# Editing a minibinder against an HPt domain-containing protein

The target is an HPt domain-containing protein from unclassified Gammaproteobacteria.

Target sequence: MINLNYLKTIFGDDQKEINEFLNLFVNSAQKSVQEIEQATQNKNVRLLKFQLHKLKGSAGNSGFVKLADVCQQAEDHIEQQDWTLIARDCLEIKNYILRLENEVAKKSIACS

Starting binder: SEEEEVEEVVEGIPPENYNEVMAHLNRLYAGVVEGGEELDDVAEEILEEEEDEEIRAAFRRAVELIRRFPKVLPAIMRKLLKAILQ

This is the structural model for those sequences.
């Protein structure tokens, strides 16, 4: 789930900085999930597209390729106006971020 | 200082362009650092594909700094990636 080799190309072997970055990403992604959930519930297509595109970009640039792929899948389903598939994609995104949060927390505990 | 010039390059990028510029820098890193290609050859390939003039200009400013100080490429990427999340 965490692409450590990629993050090392950016941060080097600085594990403290990598952990700080991972926490920053999780916090940002959790805010995006909240916005995505609200936009989906309100069927606010414009806000949903904006938040998915933003999360796709930040996930891809942070090495979370699978998350970026699910964001793209959700955007594709918006173009099809398939709100059942959009809701499933958004739940998949939320579950991915929850698993990532737990994984980041475990690494912080193990390193202390 | 190099750190101030890195900051200026990143701050000169409009926030809506952060992700695309970062993606181009990743491609630049892969070609130059991992692939051993020439900086200007990889940068030209990227610019041939990018049509947005603001993104092209921001990427060019980053390439100009990297040309002068090749070791700053990871530093620019670090700053930009953190800015994306803020």
């Amino acid at each position: 789930m965490i692409n450590l080799n990629y993050l090392k190309t950016i941060f080097g072997d600085d594990q403290k900085e990598i952990n700080e970055f991972l926490n920053l990403f999780v916090n940002s992604a959790q805010k995006s999930v909240q916005e995505i959930e609200q936009a989906t519930q309100n069927k606010n297509v414009r806000l949903l597209k904006f938040q998915l595109h933003k999360l796709k970009g930040s996930a891809g640039n942070s090495g979370f390729v699978k998350l970026a792929d699910v964001c793209q899948q959700a955007e594709d389903h918006i173009e099809q106006q398939d709100w059942t598939l959009i809701a499933r994609d958004c739940l998949e995104i939320k579950n991915y971020i929850l698993r990532l949060e737990n994984e980041v927390a475990k690494k912080s505990i193990a390193c202390s | 200082s190099e750190e101030e010039e890195v900051e200026e390059v990143v701050e000169g990028i409009p926030p809506e362009n952060y992700n695309e510029v970062m993606a181009h820098l990743n491609r630049l890193y892969a070609g130059v650092v991992e692939g051993g290609e020439e900086l200007d050859d990889v940068a030209e390939e990227i610019l041939e594909e990018e049509e947005d003039e603001e993104i092209r200009a921001a990427f060019r400013r980053a390439v100009e700094l990297i040309r002068r100080f090749p070791k700053v490429l990871p530093a620019i990427m670090r700053k930009l990636l953190k800015a994306i999340l803020q």

All structures and binding outcomes here are computed predictions, not measurements.

## Helix 5 and its neighbours on helix 2

The first design makes two edits to the binder, H24Y on helix 2 and L85F on helix 5. H24 has no lasting contact with the target, while L85 rests against target F21, L24, F25 and S28. Under these edits, predicted affinity goes up, and this design becomes the current lead.

F85 keeps target F21, F25 and S28 and exchanges L24 for S58. Nearby, binder R78 trades a hydrogen bond to the backbone of target I10 for a salt bridge with target E17. Y24 stays out of contact, so a good fit between aromatic rings at position 85 is the likelier explanation, although the edits are not separated.

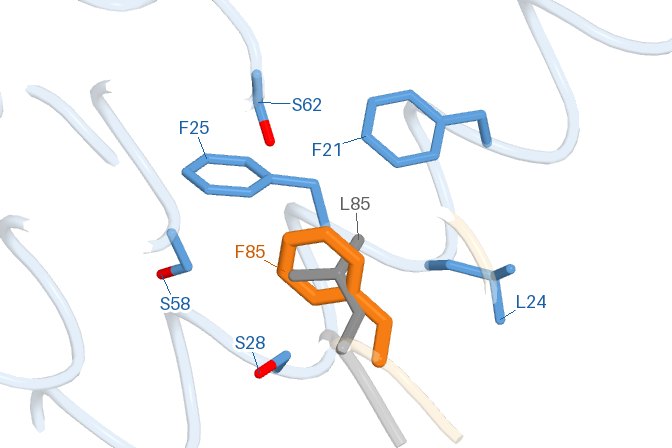
L85F among target F21, F25, S28 and S58, with the old side chain gray, the new one orange and target residues blue. Each close-up shows one of several predicted models, with close polar atoms joined by dashes; some don't hold up in repeat predictions, and the text doesn't count them.

Next come P74Q and R78V, both on helix 5. P74 only grazes target T9 and I10, while R78 lies across target I10 and F11 and pairs with E17. Once these edits are introduced, the binder is predicted to be weaker than the current lead. Q74 hydrogen-bonds to the backbone of target T9, and V78 keeps the nonpolar contacts but cannot form the salt bridge. That loss may outweigh the new bond.

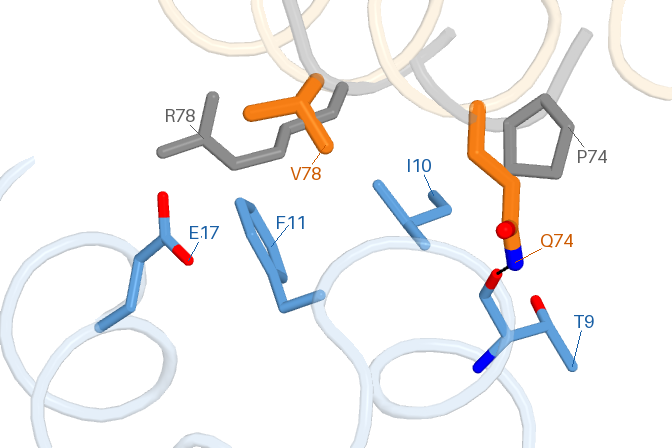
R78V and P74Q beside target T9, I10, F11 and E17.

A23I and K82R replace an alanine whose backbone hydrogen-bonds to target N61 and a lysine that touches target F11 and pairs with E17. In the prediction, this form performs worse than the current lead. R82 keeps the lysine's partners, but I23 loses the bond and merely brushes N61. A branched side chain may disturb the close approach of helix 2, though the arginine could carry its own cost.

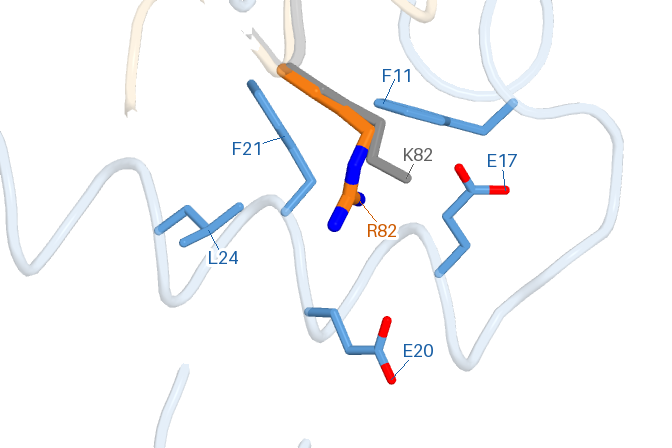
K82R near target F11, E17 and F21.

M77R and L81D put charges at two nonpolar positions. M77 touches target I10, and L81 nestles among target I10, F11, F21 and N61. Modelled engagement of the target wanes. R77 keeps I10 and hydrogen-bonds to the side chain and backbone of target T9, whereas D81 loses F11 and N61. The probable cost is stripping water from a carboxylate to place it among hydrophobic side chains.

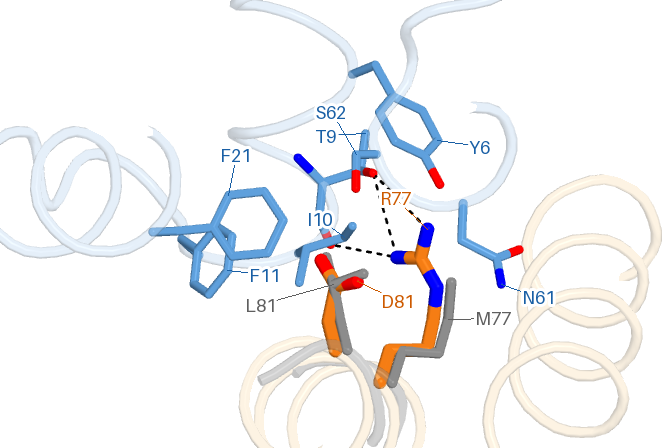
L81D and M77R with target T9, I10, F11, F21 and N61.

Another design pairs K82R with F85Y. K82 contacts target F11 and E17, and F85 sits against target F21, F25, S28 and S58. Under this pair, computed affinity goes down sharply. The old contacts survive, and Y85 even adds target L24 and a hydrogen bond to S62, so the contacts do not explain the drop. Burying the hydroxyl may cost more than its bond repays.

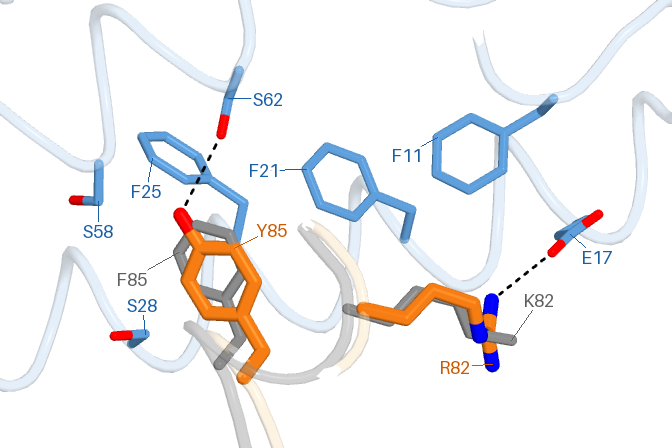
F85Y and K82R with target F11, E17, F21, F25 and S62.

## Around target Y6 and N61

N26L removes an amide that leans on target Y6 and hydrogen-bonds to it, while L81V shortens the leucine lying among target I10, F11, F21 and N61. With both introduced, the binder is expected to be much weaker. L26 touches target Y6 and N61 without a hydrogen bond, and V81 no longer reaches I10. Looser packing in the hydrophobic patch is a plausible cause, but either edit could contribute.

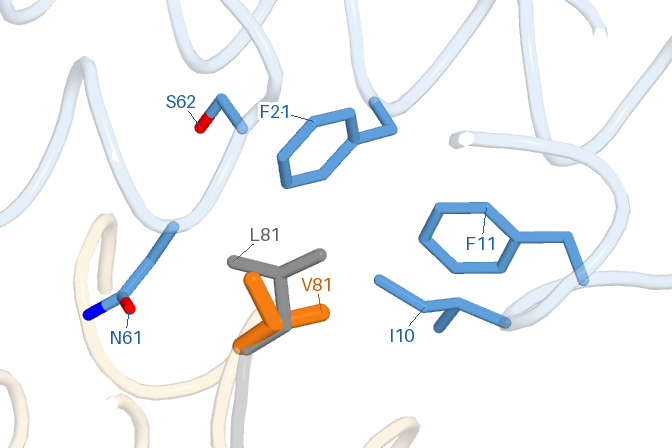
L81V among target I10, F11, F21 and N61.

M22T and I84Q change a methionine resting on target N61 and an isoleucine that skims target S58 and N61. This form is predicted to perform far worse than the current lead. T22 still touches N61, and Q84 settles on S58. The losses lie elsewhere: binder N19 gives up its side-chain bond to target N61, binder R78 its salt bridge, and binder L81 its contact with target F11. This suggests a shift in how both helices sit.

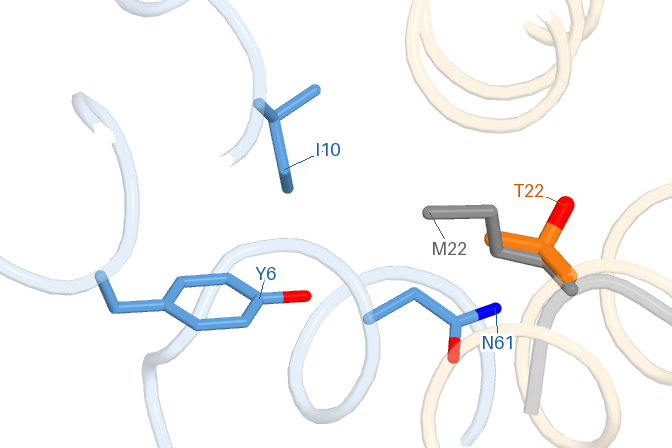
M22T beside target Y6, I10 and N61.

N26Y and R78I alter the partner of target Y6 and the arginine spanning target I10, F11 and E17. Predicted engagement falls steeply. Y26 lies against Y6 without the hydrogen bond, I78 keeps only the nonpolar contacts, and binder K82 slips off target F11. As with valine at 78, a short hydrophobic residue seems a poor substitute for arginine, and the bulk of Y26 may add to the cost.

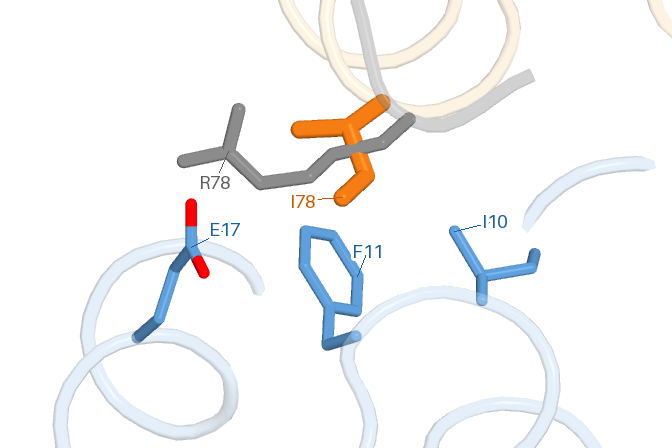
R78I facing target I10, F11 and E17.

## Target S58 and the surrounding surface

The next design combines N19L with I84F. N19 lies over target G57 and S58 and bonds to N61 through both backbone and side chain, while I84 is at the fringe of S58 and N61. Under these edits, modelled affinity drops a long way. F84 gains packing against target K54 and S58. L19 keeps its packing and backbone bond but has no amide to offer N61, and binder A23 also loses its bond there. The added nonpolar surface apparently cannot replace that polar network.

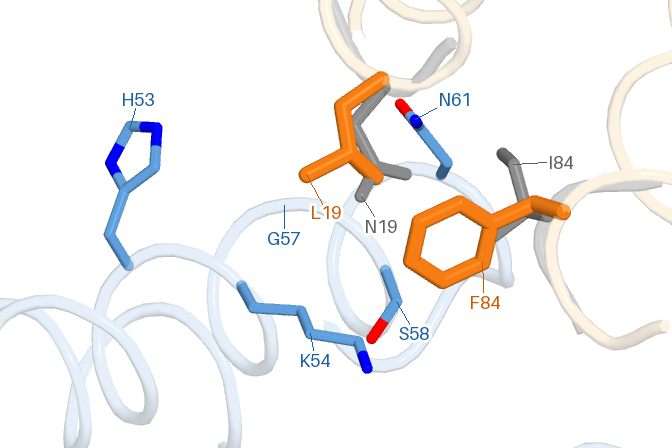
N19L and I84F with target K54, G57, S58 and N61.

N19E and F85H change the same N61-bound asparagine and the ring that meets target F21, F25, S28 and S58. Once they are introduced, predicted binding becomes much weaker. E19 retains only the backbone bond to target N61, and H85 loses S28. Glutamate is probably a poor fit for the close approach over target G57, and histidine is smaller and more polar than the ring it replaces.

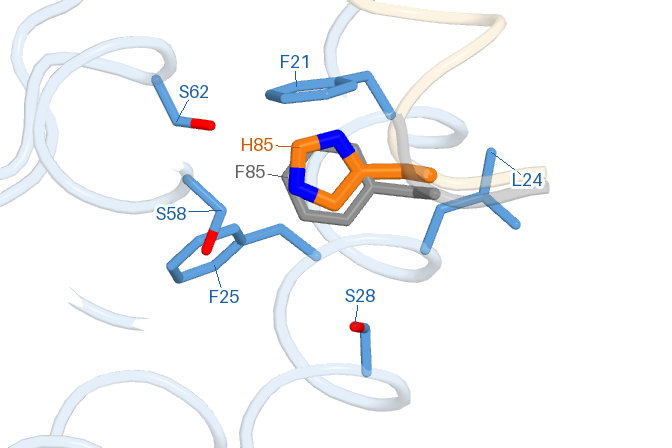
F85H among target F21, F25, S28 and S58.

## The rim at target T9 and the aromatic patch

N26T and P74L replace the asparagine bonded to target Y6 and the proline just within reach of target T9 and I10. In the model, this form performs on a par with the current lead, which is retained. T26 hardly meets Y6, while L74 now rests on T9. Either the bond to Y6 is dispensable or better packing at 74 offsets its loss.

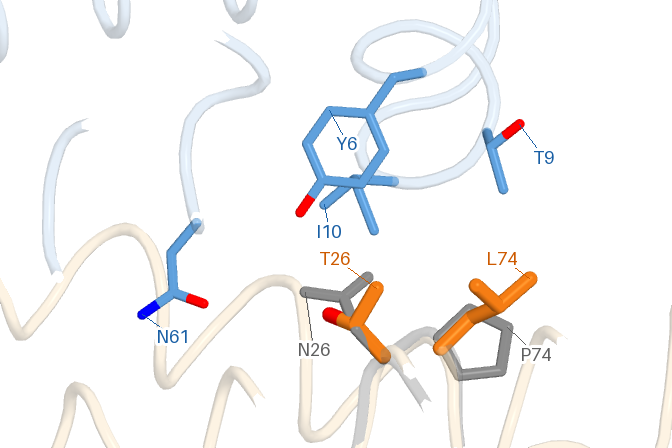
N26T and P74L near target Y6, T9, I10 and N61.

L81Y enlarges the leucine among target I10, F11, F21 and N61, and I84A trims the isoleucine at the edge of target S58. Computed engagement wanes severely. The variant cannot be placed reliably on the target, so its contacts are unknown. Tyrosine may be too large and polar for position 81, which would fit the poor showing of designs with aspartate or valine if that site is closely matched to leucine.

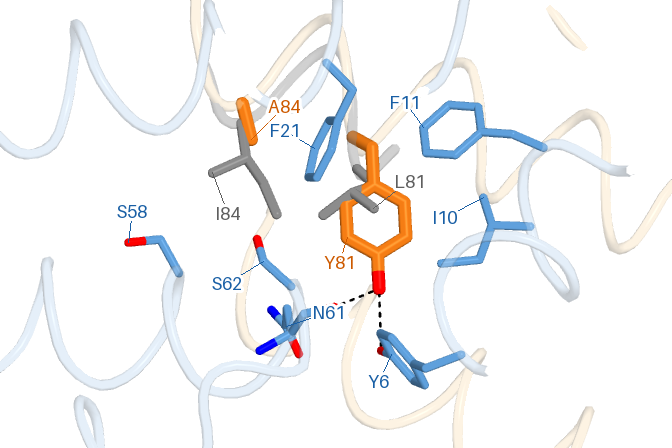
L81Y and I84A with target I10, F11, F21, S58 and N61.

Y29W and F85M exchange a helix 2 tyrosine lying on target T9 and the phenylalanine against target F21, F25, S28 and S58. Under these edits, expected affinity goes down. W29 still touches T9, and M85 gains L24 but loses S28. Flexible methionine may fill the aromatic patch less well than a flat ring, although an effect of the tryptophan cannot be excluded.

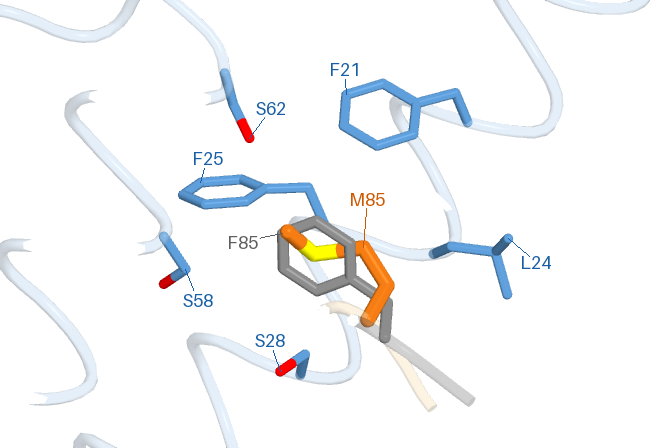
F85M among target F21, L24, F25, S28 and S58.

M22R replaces the methionine on target N61, while F85L returns the residue facing target F21 and F25 to leucine. With the pair introduced, the binder is modelled as far weaker. R22 adds hydrogen bonds to target Y6 and the backbone of N61, and L85 resumes its starting contacts. Losing the ring probably contributes, and confining a charge at 22 may cost more than the new bonds return.

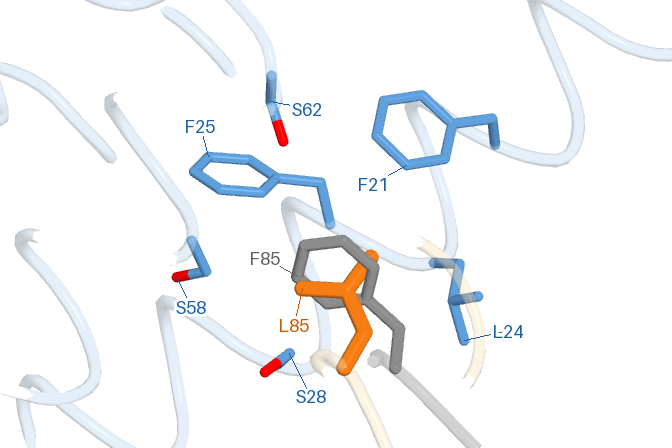
F85L against target F21, L24, F25 and S28.

K82A and F85Y remove the lysine that meets target F11 and E17 and add a hydroxyl to the ring beside target F21 and F25. The predicted performance is far below that of the current lead. A82 loses touch with the target, while Y85 hydrogen-bonds to target S62 and the backbone of S58. The missing salt bridge is a likely cost. Both Y85 designs fare badly, but both also alter K82, so the tyrosine's share is uncertain.

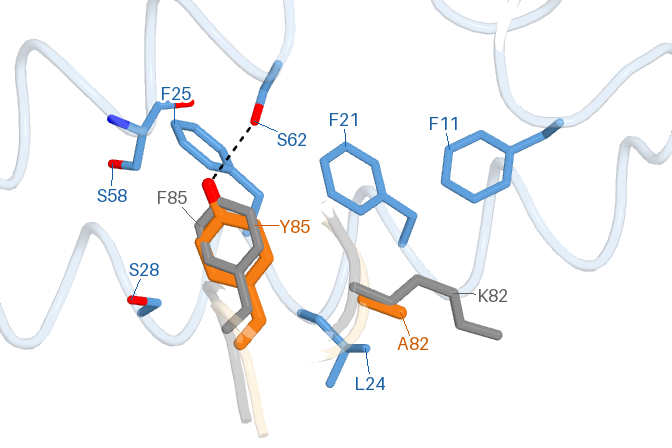
F85Y and K82A with target F11, F21, F25, S58 and S62.

## From target I10 across to N61

P74V and M77R sit a turn apart on helix 5, where the proline grazes target T9 and I10 and the methionine touches I10. Predicted engagement intensifies, and this design becomes the current lead.

V74 now presses against target I10. R77 keeps I10 and bonds to the side chain and backbone of target T9, and binder N26 gains a hydrogen bond to target N61. Arginine plausibly suits this rim because its stem covers nonpolar surface while its tip reaches polar groups. It made the same contacts alongside L81D, which points to the aspartate as that design's problem, though neither edit here can take sole credit.

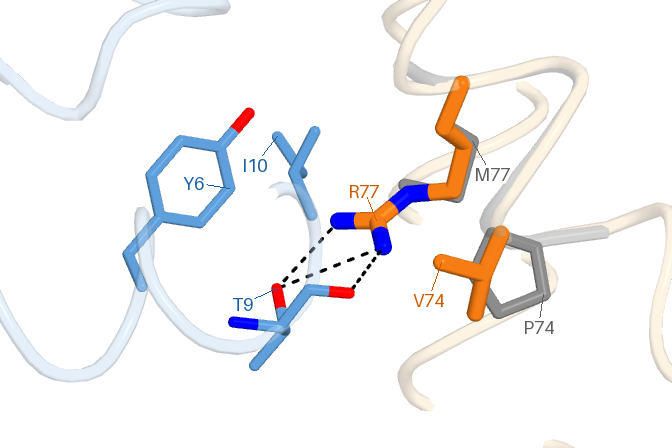
M77R and P74V beside target Y6, T9 and I10.

On this new lead, N19D and N26Y replace two asparagines bonded to target N61. N19 also lies on target G57, and N26 also bonds to target Y6. Under these edits, computed affinity goes down greatly. No dependable binding arrangement emerges, so any explanation rests on chemistry: aspartate adds a charge and lacks the amide's hydrogen-bond donor, and tyrosine may crowd the space beside Y6.

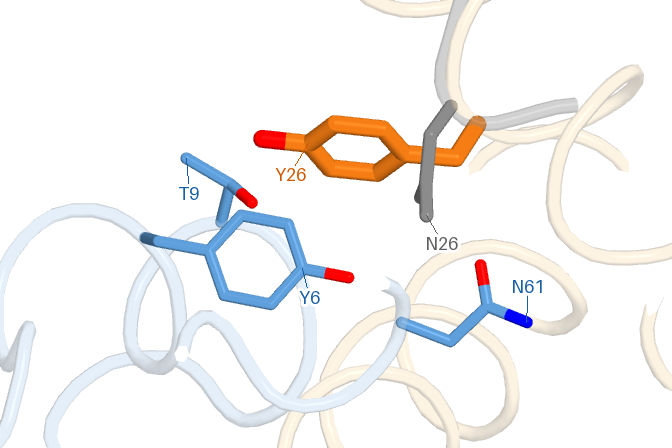
N26Y near target Y6, T9 and N61, with the variant laid onto the current lead's pose.

## What the target asks of a binder

The best design overall carries H24Y, P74V, M77R and L85F, and is predicted to bind far better than the starting binder, with a confidently modelled interface.

Final binder: SEEEEVEEVVEGIPPENYNEVMAYLNRLYAGVVEGGEELDDVAEEILEEEEDEEIRAAFRRAVELIRRFPKVLVAIRRKLLKAIFQ

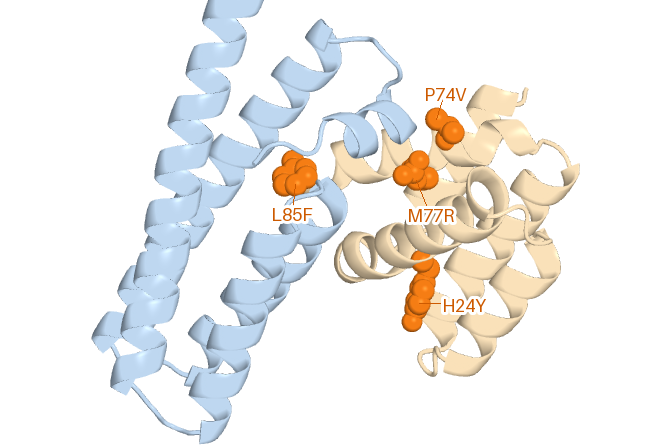
The whole final complex, with the target pale blue, the binder pale orange and side chains that differ from the start as orange spheres.

The predictions favor a hydrophobic centre on binder helix 5, with leucine at 81 against target I10, F11 and F21, and phenylalanine at 85 against target F21 and F25. Around it they favor long, basic side chains: binder R78 and K82 cover target F11 and pair with E17, and binder R77 bonds to target T9. A modest aliphatic residue such as valine appears to suit position 74.

On binder helix 2, they favor a largely polar, uncharged face toward target N61 and Y6, with asparagine at 19, methionine at 22, alanine at 23 and a small polar residue at 26. Binder Y29 rests on target T9, while Y24 has no evident role at the interface.

Because the edits came in pairs, these preferences are inferences. They argue against charge or a change of size at 81, polar rings at 85, short neutral residues at 78 or 82, bulk at 26, and replacing N19 or M22. Extra hydrogen bonds are no guarantee of better predicted binding, and seem to pay only when the hydrophobic centre, the salt bridges and the network around target N61 stay intact.